# An antibody Fv against the acyl carrier protein MmyA

Target, MmyA from Actinomycetes: MTESTVARIIAIICEHFDTGDTEVSAATDFESLEFDSLVLVELAVILTREFGVEVTDDELADGRTIGEAAAVVARKSTALAR

Starting Fv: VH: EVQLVESGGGLVQPGRSLRLSCAASGFTFSDYFMHWVRQVPGKGLEWVSGITNKGKPIGYVKSVKGRFTISRDNAKNSLYLQMNSLRAEDTALYYCVKLGSDIFDGEDGDSWGQGTLVTVSS VL: DIQMTQSPSTLSASVGDRVTITCRASQSVADLLAWYQQKPGKAPKFLIYKASTLQRGTPSRFSGSGDGTEFSLTISSLQPDDFATYYCLELFSVPMTFGQGTKVEIK

Folding the sequences together gives this model.
Amino acid sequence: MTESTVARIIAIICEHFDTGDTEVSAATDFESLEFDSLVLVELAVILTREFGVEVTDDELADGRTIGEAAAVVARKSTALAR
Amino acid sequence: EVQLVESGGGLVQPGRSLRLSCAASGFTFSDYFMHWVRQVPGKGLEWVSGITNKGKPIGYVKSVKGRFTISRDNAKNSLYLQMNSLRAEDTALYYCVKLGSDIFDGEDGDSWGQGTLVTVSS
Amino acid sequence: DIQMTQSPSTLSASVGDRVTITCRASQSVADLLAWYQQKPGKAPKFLIYKASTLQRGTPSRFSGSGDGTEFSLTISSLQPDDFATYYCLELFSVPMTFGQGTKVEIK
């Protein structure tokens, strides 16, 4: 895997949450992992801490995928460096 | 220097099992996702399965799901592939792979072993 | 599963030629696309990740482009060391999918 942000988010998800039998990739949406609004709040807190940029549960909601979460983190990390 | 050495291949009859091993050295094994990729001699590459640094499988190619199990032992710096109910179409050279991305930095290059040959034939 | 269609299957070229290999995905893989080079009897060698970023050690004559569903690998001036088979890999989904390969042969 050549995208470190995606791999890091996958590792965080698999370490902190039960993914069941669902395969995990950039294409996986949080709804297929059965993440409800409370789980998304928890994930947003963990991502904020791990990446040092603010991630909100709203940015992870509405059928968003792991790849889209990685894009949010990457975009905010680039903006912070400026 | 990164080294990945596969073992456990051989000639087996359909329906039998094999367990592949990969011994890793030269890097902090427990920091990296690991993968199995196979190649029929003279043919293309096929990703088989991957596993997180903490030992959670990320998935399997459809043709092996339910028959193959990826695992790792970070204390032994080892990656495994348990292959049950082998079929002729599983005949391939099986590579142990550290893909270039890791949990902390994506700038590391890929590392591939030399492969271990599995032949499933009557 | 995502289908990766790589073209051409075989390419005959001479040293100094500019060659281009393409991969098309059946659905968007964003920029999560890598390129590999493989010579007979050897494991694949990693060339490019994130569609266009050269791996350390990849000669500057190699370049990658694309985003979404269409990607290309270009060798600006083919060298003797470049005769090999090239594969793309999408890392967006599980299972990850390789293209079927492009063999670059001497003309």

Binder residues carry H: (heavy chain) or L: (light chain), and target residues have no prefix. Numbering is sequential along each chain. All structures and binding effects here come from computer modelling, not experiment.

The site spans a helix near the target's N-terminus and the loop from Glu23 to Ala27. At the start, H:Phe33 rests on the helix at Ala7, Ile10 and Ala11, while H:Thr52 and H:Lys56 meet Cys14. Along the loop, H:Ile58 and L:Phe92 make backbone hydrogen bonds, and H:Lys65 forms a salt bridge with Glu23. Each round modifies the incumbent, the best design so far.

## Round 1

Introducing H:Ile103→Gln, H:Phe104→Trp and L:Phe92→Trp is predicted to raise binding. In CDR-H3, Gln103 gives up isoleucine's contact with Arg8, but Trp104 lies against Thr5, Arg8 and Phe51, where phenylalanine only grazed Arg8. In CDR-L3, Trp92 keeps the backbone hydrogen bonds to Ser25, Ala26 and Ala27 and extends its packing to Gly67. The larger rings plausibly bury more surface, though no change is tested alone. This variant becomes the incumbent.

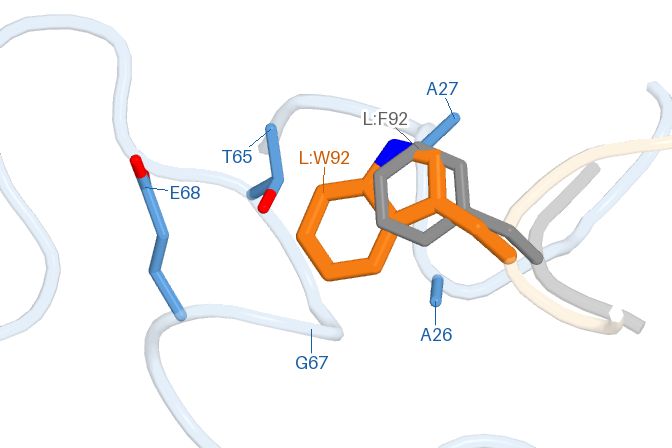
L:Phe92→Trp near Ala26, Ala27 and Gly67, with the old side chain gray, the new one orange and target residues blue. In every panel, a dashed line is a polar contact in that particular model; the discussion ignores those that don't recur across predictions.

## Round 2

From what the model says, H:Asp31→Arg with L:Trp92→Asp likely diminishes binding greatly. No reliable complex emerges. H:Asp31 in CDR-H1 has no steady contact to lose, whereas L:Trp92 covers Ala26, Ala27 and Gly67. A short, charged aspartate seems ill suited to that nonpolar patch.

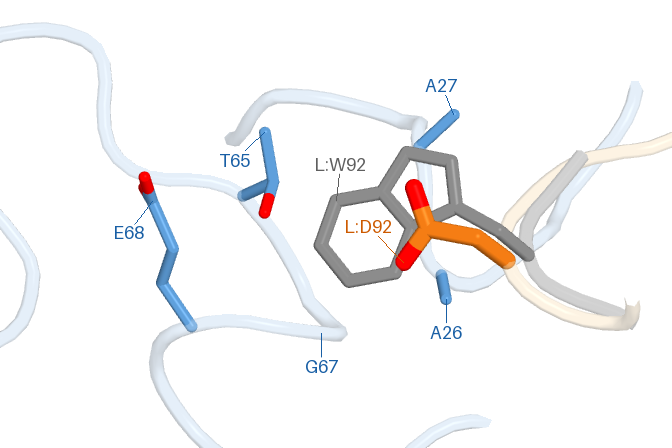
L:Trp92→Asp laid onto the earlier pose, near Ala26, Ala27 and Gly67.

## Round 3

With H:Phe33→Asp, H:Ile58→Leu and L:Trp92→Phe in place, predicted binding is far weaker than for the incumbent, and the pose is uncertain. The starting design docks with L:Phe92, so suspicion falls on the heavy chain. H:Asp33 would put a charge against hydrophobic Ala7, Ile10 and Ala11, while H:Leu58 might disturb the backbone pairing with Val24.

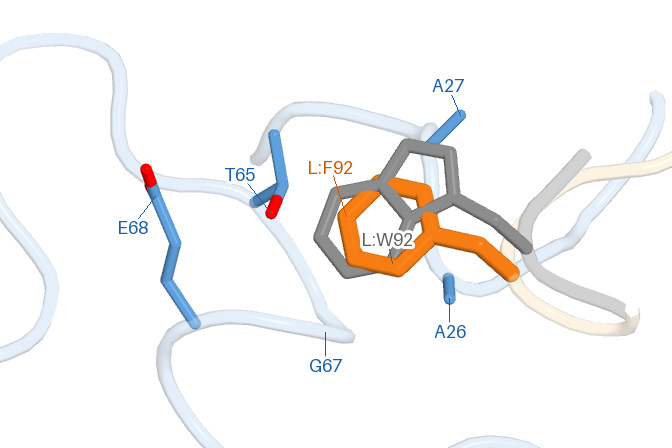
L:Trp92→Phe laid onto the earlier pose, near Ala26, Ala27 and Gly67.

## Round 4

The H:Gly100→Leu, L:Leu32→Thr variant's affinity is estimated to be far below the incumbent's, with no dependable pose. Threonine offers less greasy surface than L:Leu32, which sits against Met1 from CDR-L1. H:Gly100 makes no steady contact, but a leucine there could crowd CDR-H3.

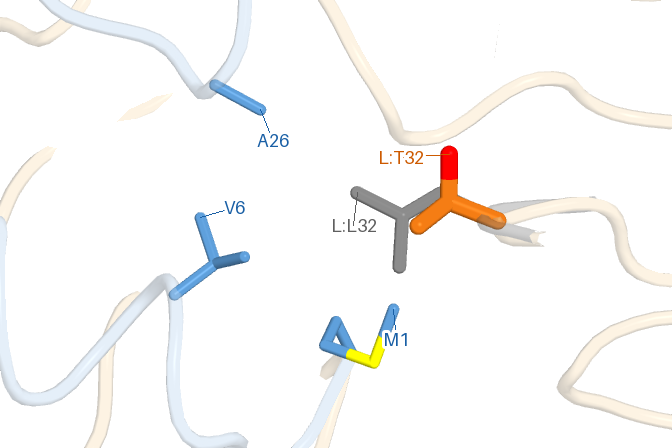
L:Leu32→Thr laid onto the earlier pose, near Met1, Val6 and Ala26.

## Round 5

Introducing H:Asp31→Val, H:Phe33→Tyr and H:Asp102→His is expected to lower binding sharply. The model cannot place the Fv with confidence. Of the replaced residues, only H:Phe33 is well engaged, as H:Asp102 merely brushes Ser4. Tyrosine's hydroxyl may fit poorly against the nonpolar helix face.

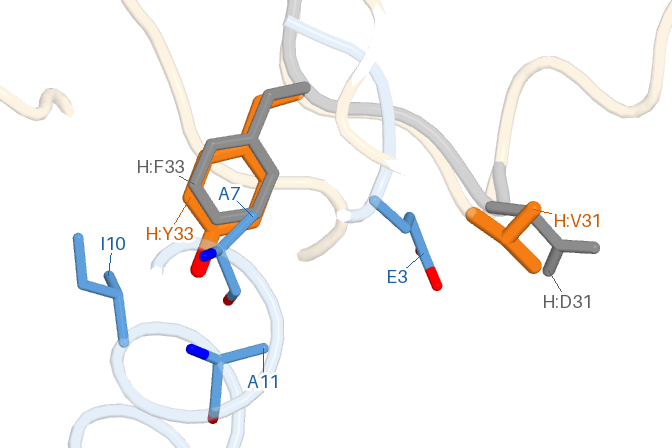
H:Phe33→Tyr and H:Asp31→Val laid onto the earlier pose, near Ala7, Ile10 and Ala11.

## Round 6

According to the model, combining H:Ser101→Leu, H:Asp102→Ala and H:Gly109→Met likely has little effect on binding. Leu101 gains a light touch on Glu3 and Ala7, Ala102 loses one on Ser4, and position 109 stays clear of the target. These CDR-H3 positions appear peripheral, and the incumbent stays.

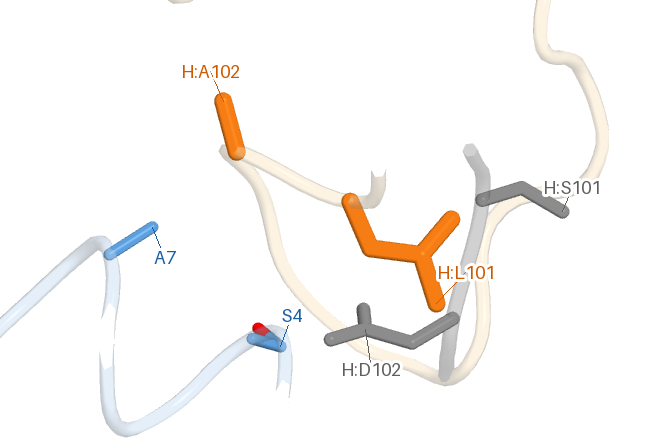
H:Asp102→Ala and H:Ser101→Leu near Ser4 and Ala7, with the old binder laid onto the new pose.

## Round 7

With H:Leu99→Ile and L:Ser93→Asn in place, modelled binding is weaker than for the incumbent. L:Asn93 settles against Ala27, where serine only skimmed Ser25 and Ala27, and neither residue at H:99 holds the target. The contacts do not explain the loss.

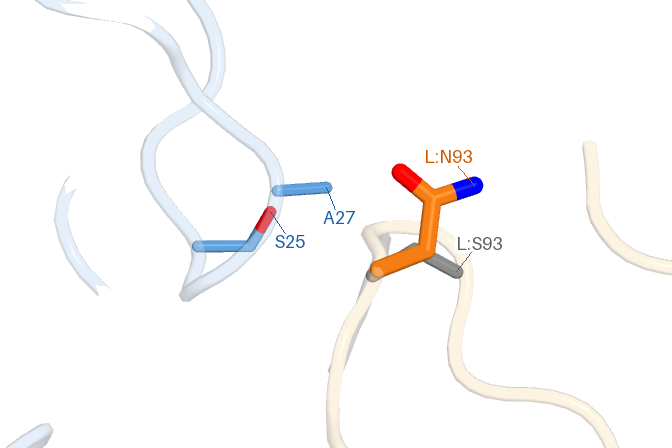
L:Ser93→Asn beside Ser25 and Ala27.

## Round 8

The variant carrying H:Thr52→Arg, H:Lys56→Arg and H:Gly109→Ser has an estimated affinity far below the incumbent's. It yields no trustworthy pose. In CDR-H2, Thr52 lies close to Ile10, while Lys56 leans on Cys14 and hydrogen bonds to Thr19 and the Gly20 backbone. Bulky arginines may not fit this close to the helix.

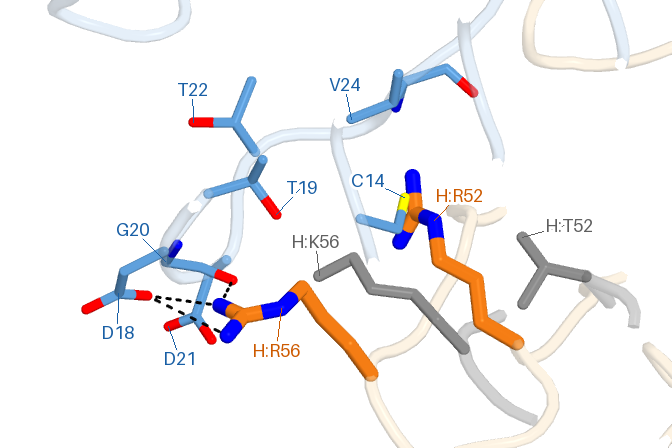
H:Lys56→Arg and H:Thr52→Arg near Cys14, Thr19 and Gly20.

## Round 9

Introducing H:Asp31→Tyr, H:Asp108→Gly and L:Leu91→Asn is predicted to lower binding greatly, leaving the docking unresolved. None of the original residues steadily touches the target, so any cause is probably indirect, such as altered loop shape.

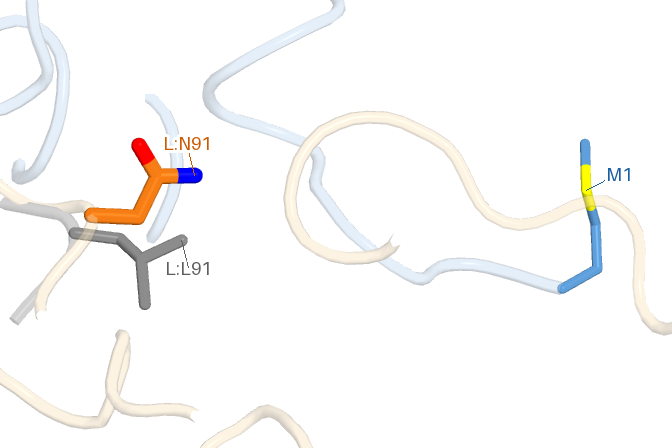
L:Leu91→Asn, shown with Met1.

## Round 10

From what the model says, H:Gly59→Ser with H:Leu99→Ala likely weakens binding severely. No convincing pose remains. H:Gly59 grazes Glu23 and adjoins the backbone pairing with Val24, where a side chain may be hard to accommodate. H:Leu99 has no steady contact but could support the base of CDR-H3.

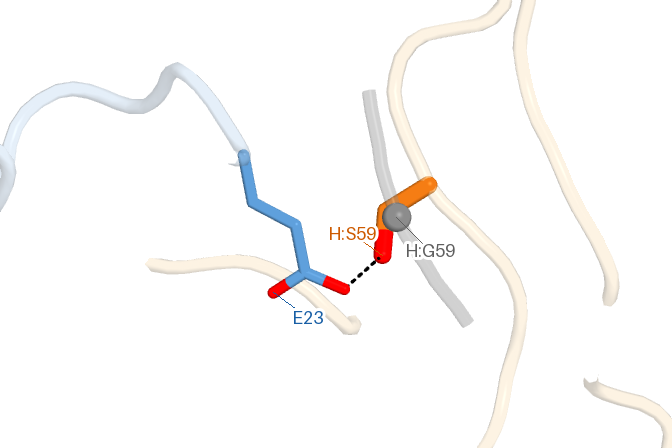
H:Gly59→Ser beside Glu23.

## Round 11

With H:Ser101→Ala, H:Asp108→Gln and L:Trp92→Leu in place, computed binding is much weaker than for the incumbent, and placement is unreliable. Only the tryptophan has steady contacts to lose. Leucine is hydrophobic too, but may lack the broad, flat face needed to cover Ala26 and Ala27.

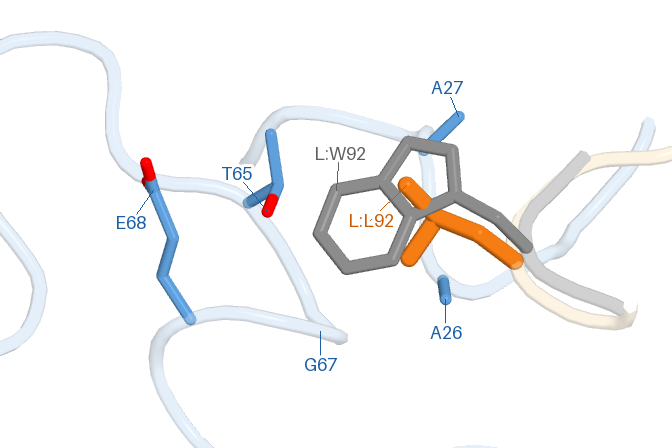
L:Trp92→Leu laid onto the earlier pose, near Ala26, Ala27 and Gly67.

## Round 12

The H:Trp104→Tyr, L:Trp92→Ala variant's affinity is estimated to be much lower than the incumbent's, without a credible pose. Both tryptophans from round 1 are gone. Tyrosine offers Thr5, Arg8 and Phe51 a smaller ring, and alanine would leave the patch around Ala27 largely uncovered.

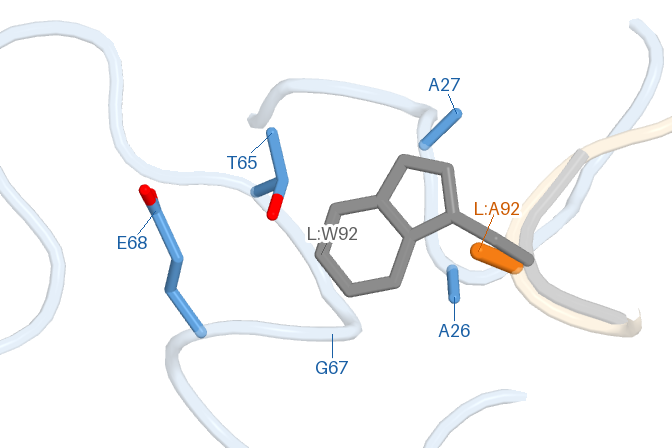
L:Trp92→Ala laid onto the earlier pose, near Ala26, Ala27 and Gly67.

## Round 13

Introducing H:Asp105→Ser and L:Trp92→Phe is expected to lower binding. L:Phe92 keeps the backbone bonds and the packing on Ala26 and Ala27, but falls short of Gly67. The pose shifts, and H:Tyr60 loses its backbone hydrogen bond to Glu23. Position H:105 makes no steady contact either way, so the smaller ring is the likelier cause, though it is not isolated.

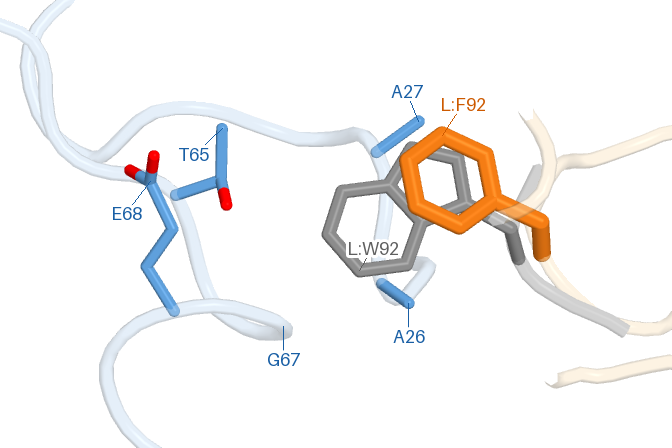
L:Trp92→Phe near Ala26, Ala27 and Gly67.

## Round 14

The model suggests that H:Trp104→Gln with L:Leu91→Trp greatly diminishes binding, and it finds no firm pose. Glutamine removes the ring lying against Thr5, Arg8 and Phe51. L:Leu91 has no steady target contact, but a tryptophan there might crowd neighboring L:Trp92.

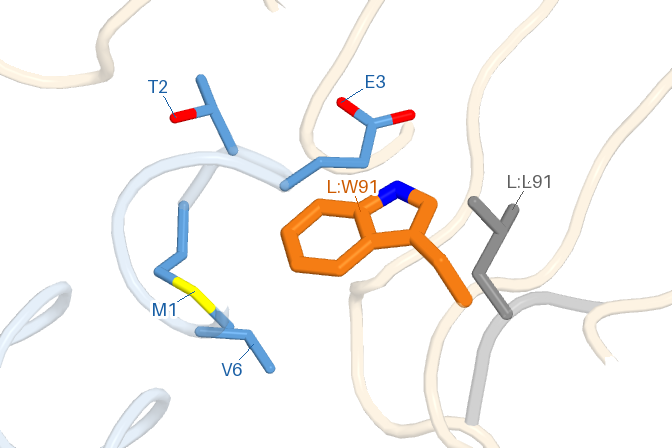
L:Leu91→Trp near Met1, Thr2, Glu3 and Val6.

## Round 15

With H:Asp31→Glu and L:Met96→Gln in place, predicted binding is stronger than for the incumbent. Neither position steadily touches the target before or after, although L:Leu32 gains packing on Thr2. The benefit seems indirect, and the contacts say little about its source. Both changes carry forward.

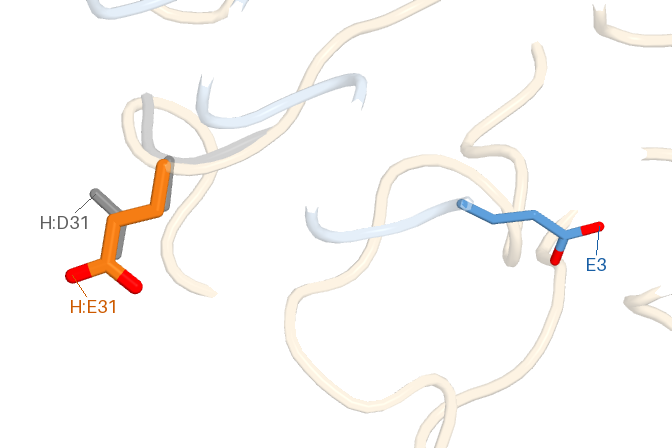
H:Asp31→Glu, shown with Glu3.

## Round 16

The H:Asn53→Tyr, H:Lys56→Val variant's affinity is estimated to be higher than the incumbent's. H:Tyr53 rests on Ala11, which asparagine only brushed, and makes a backbone hydrogen bond to Glu15. H:Val56 gives up lysine's bonds to Thr19 and Gly20 but fits against Cys14 and Glu15.

Nearby, H:Thr52 now packs against Cys14, and both it and the H:Lys54 backbone hydrogen bond to Glu15. L:Lys50 loses contact with Met1. CDR-H2 appears to sit more closely on the helix, outweighing the losses, and both changes are kept.

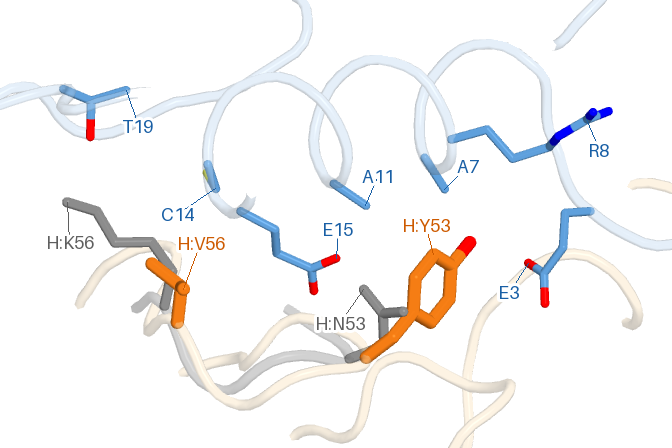
H:Lys56→Val and H:Asn53→Tyr near Ala11, Cys14, Glu15 and Thr19.

## Final design

The best design combines the changes from rounds 1, 15 and 16: VH: EVQLVESGGGLVQPGRSLRLSCAASGFTFSEYFMHWVRQVPGKGLEWVSGITYKGVPIGYVKSVKGRFTISRDNAKNSLYLQMNSLRAEDTALYYCVKLGSDQWDGEDGDSWGQGTLVTVSS VL: DIQMTQSPSTLSASVGDRVTITCRASQSVADLLAWYQQKPGKAPKFLIYKASTLQRGTPSRFSGSGDGTEFSLTISSLQPDDFATYYCLELWSVPQTFGQGTKVEIK

It is predicted to bind far better than the starting Fv, with moderate confidence in the modelled interface.

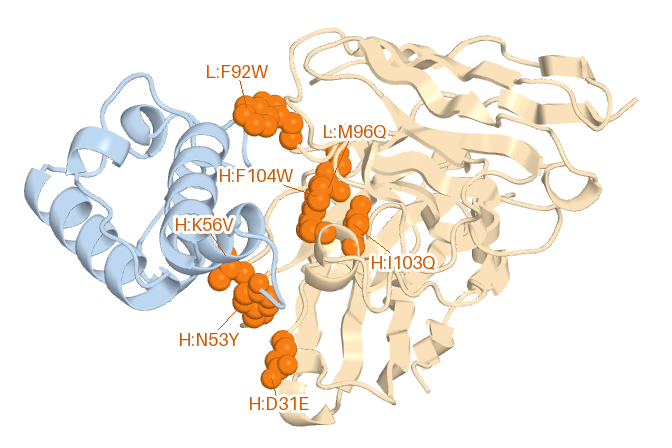
The final complex, with the target pale blue, the binder pale orange and side chains that differ from the start as orange spheres.

## What the target wants

On the helix, the predictions favor a nonpolar ring at H:33 over Ala7, Ile10 and Ala11. They also favor compact H:Thr52 and H:Val56 against Cys14, H:Tyr53 on Ala11, and CDR-H2 hydrogen bonds to Glu15.

Along the loop, they favor a large aromatic at L:92, ideally tryptophan, whose backbone bonds to Ser25 through Ala27 while its ring reaches Gly67. L:Val94 covers Glu23 and Ser25, and Glu23 is also held by the H:Tyr60 backbone and positively charged H:Lys65. Tryptophan at H:104 appears in every improved design, though it is not among the final model's main contacts.

The predictions argue against non-aromatic residues at L:92, added polarity at H:33 and paired arginines at H:52 and H:56. Positions without target contacts, such as L:91 and H:99, also warrant care. Every round combines changes, so these preferences remain inferences.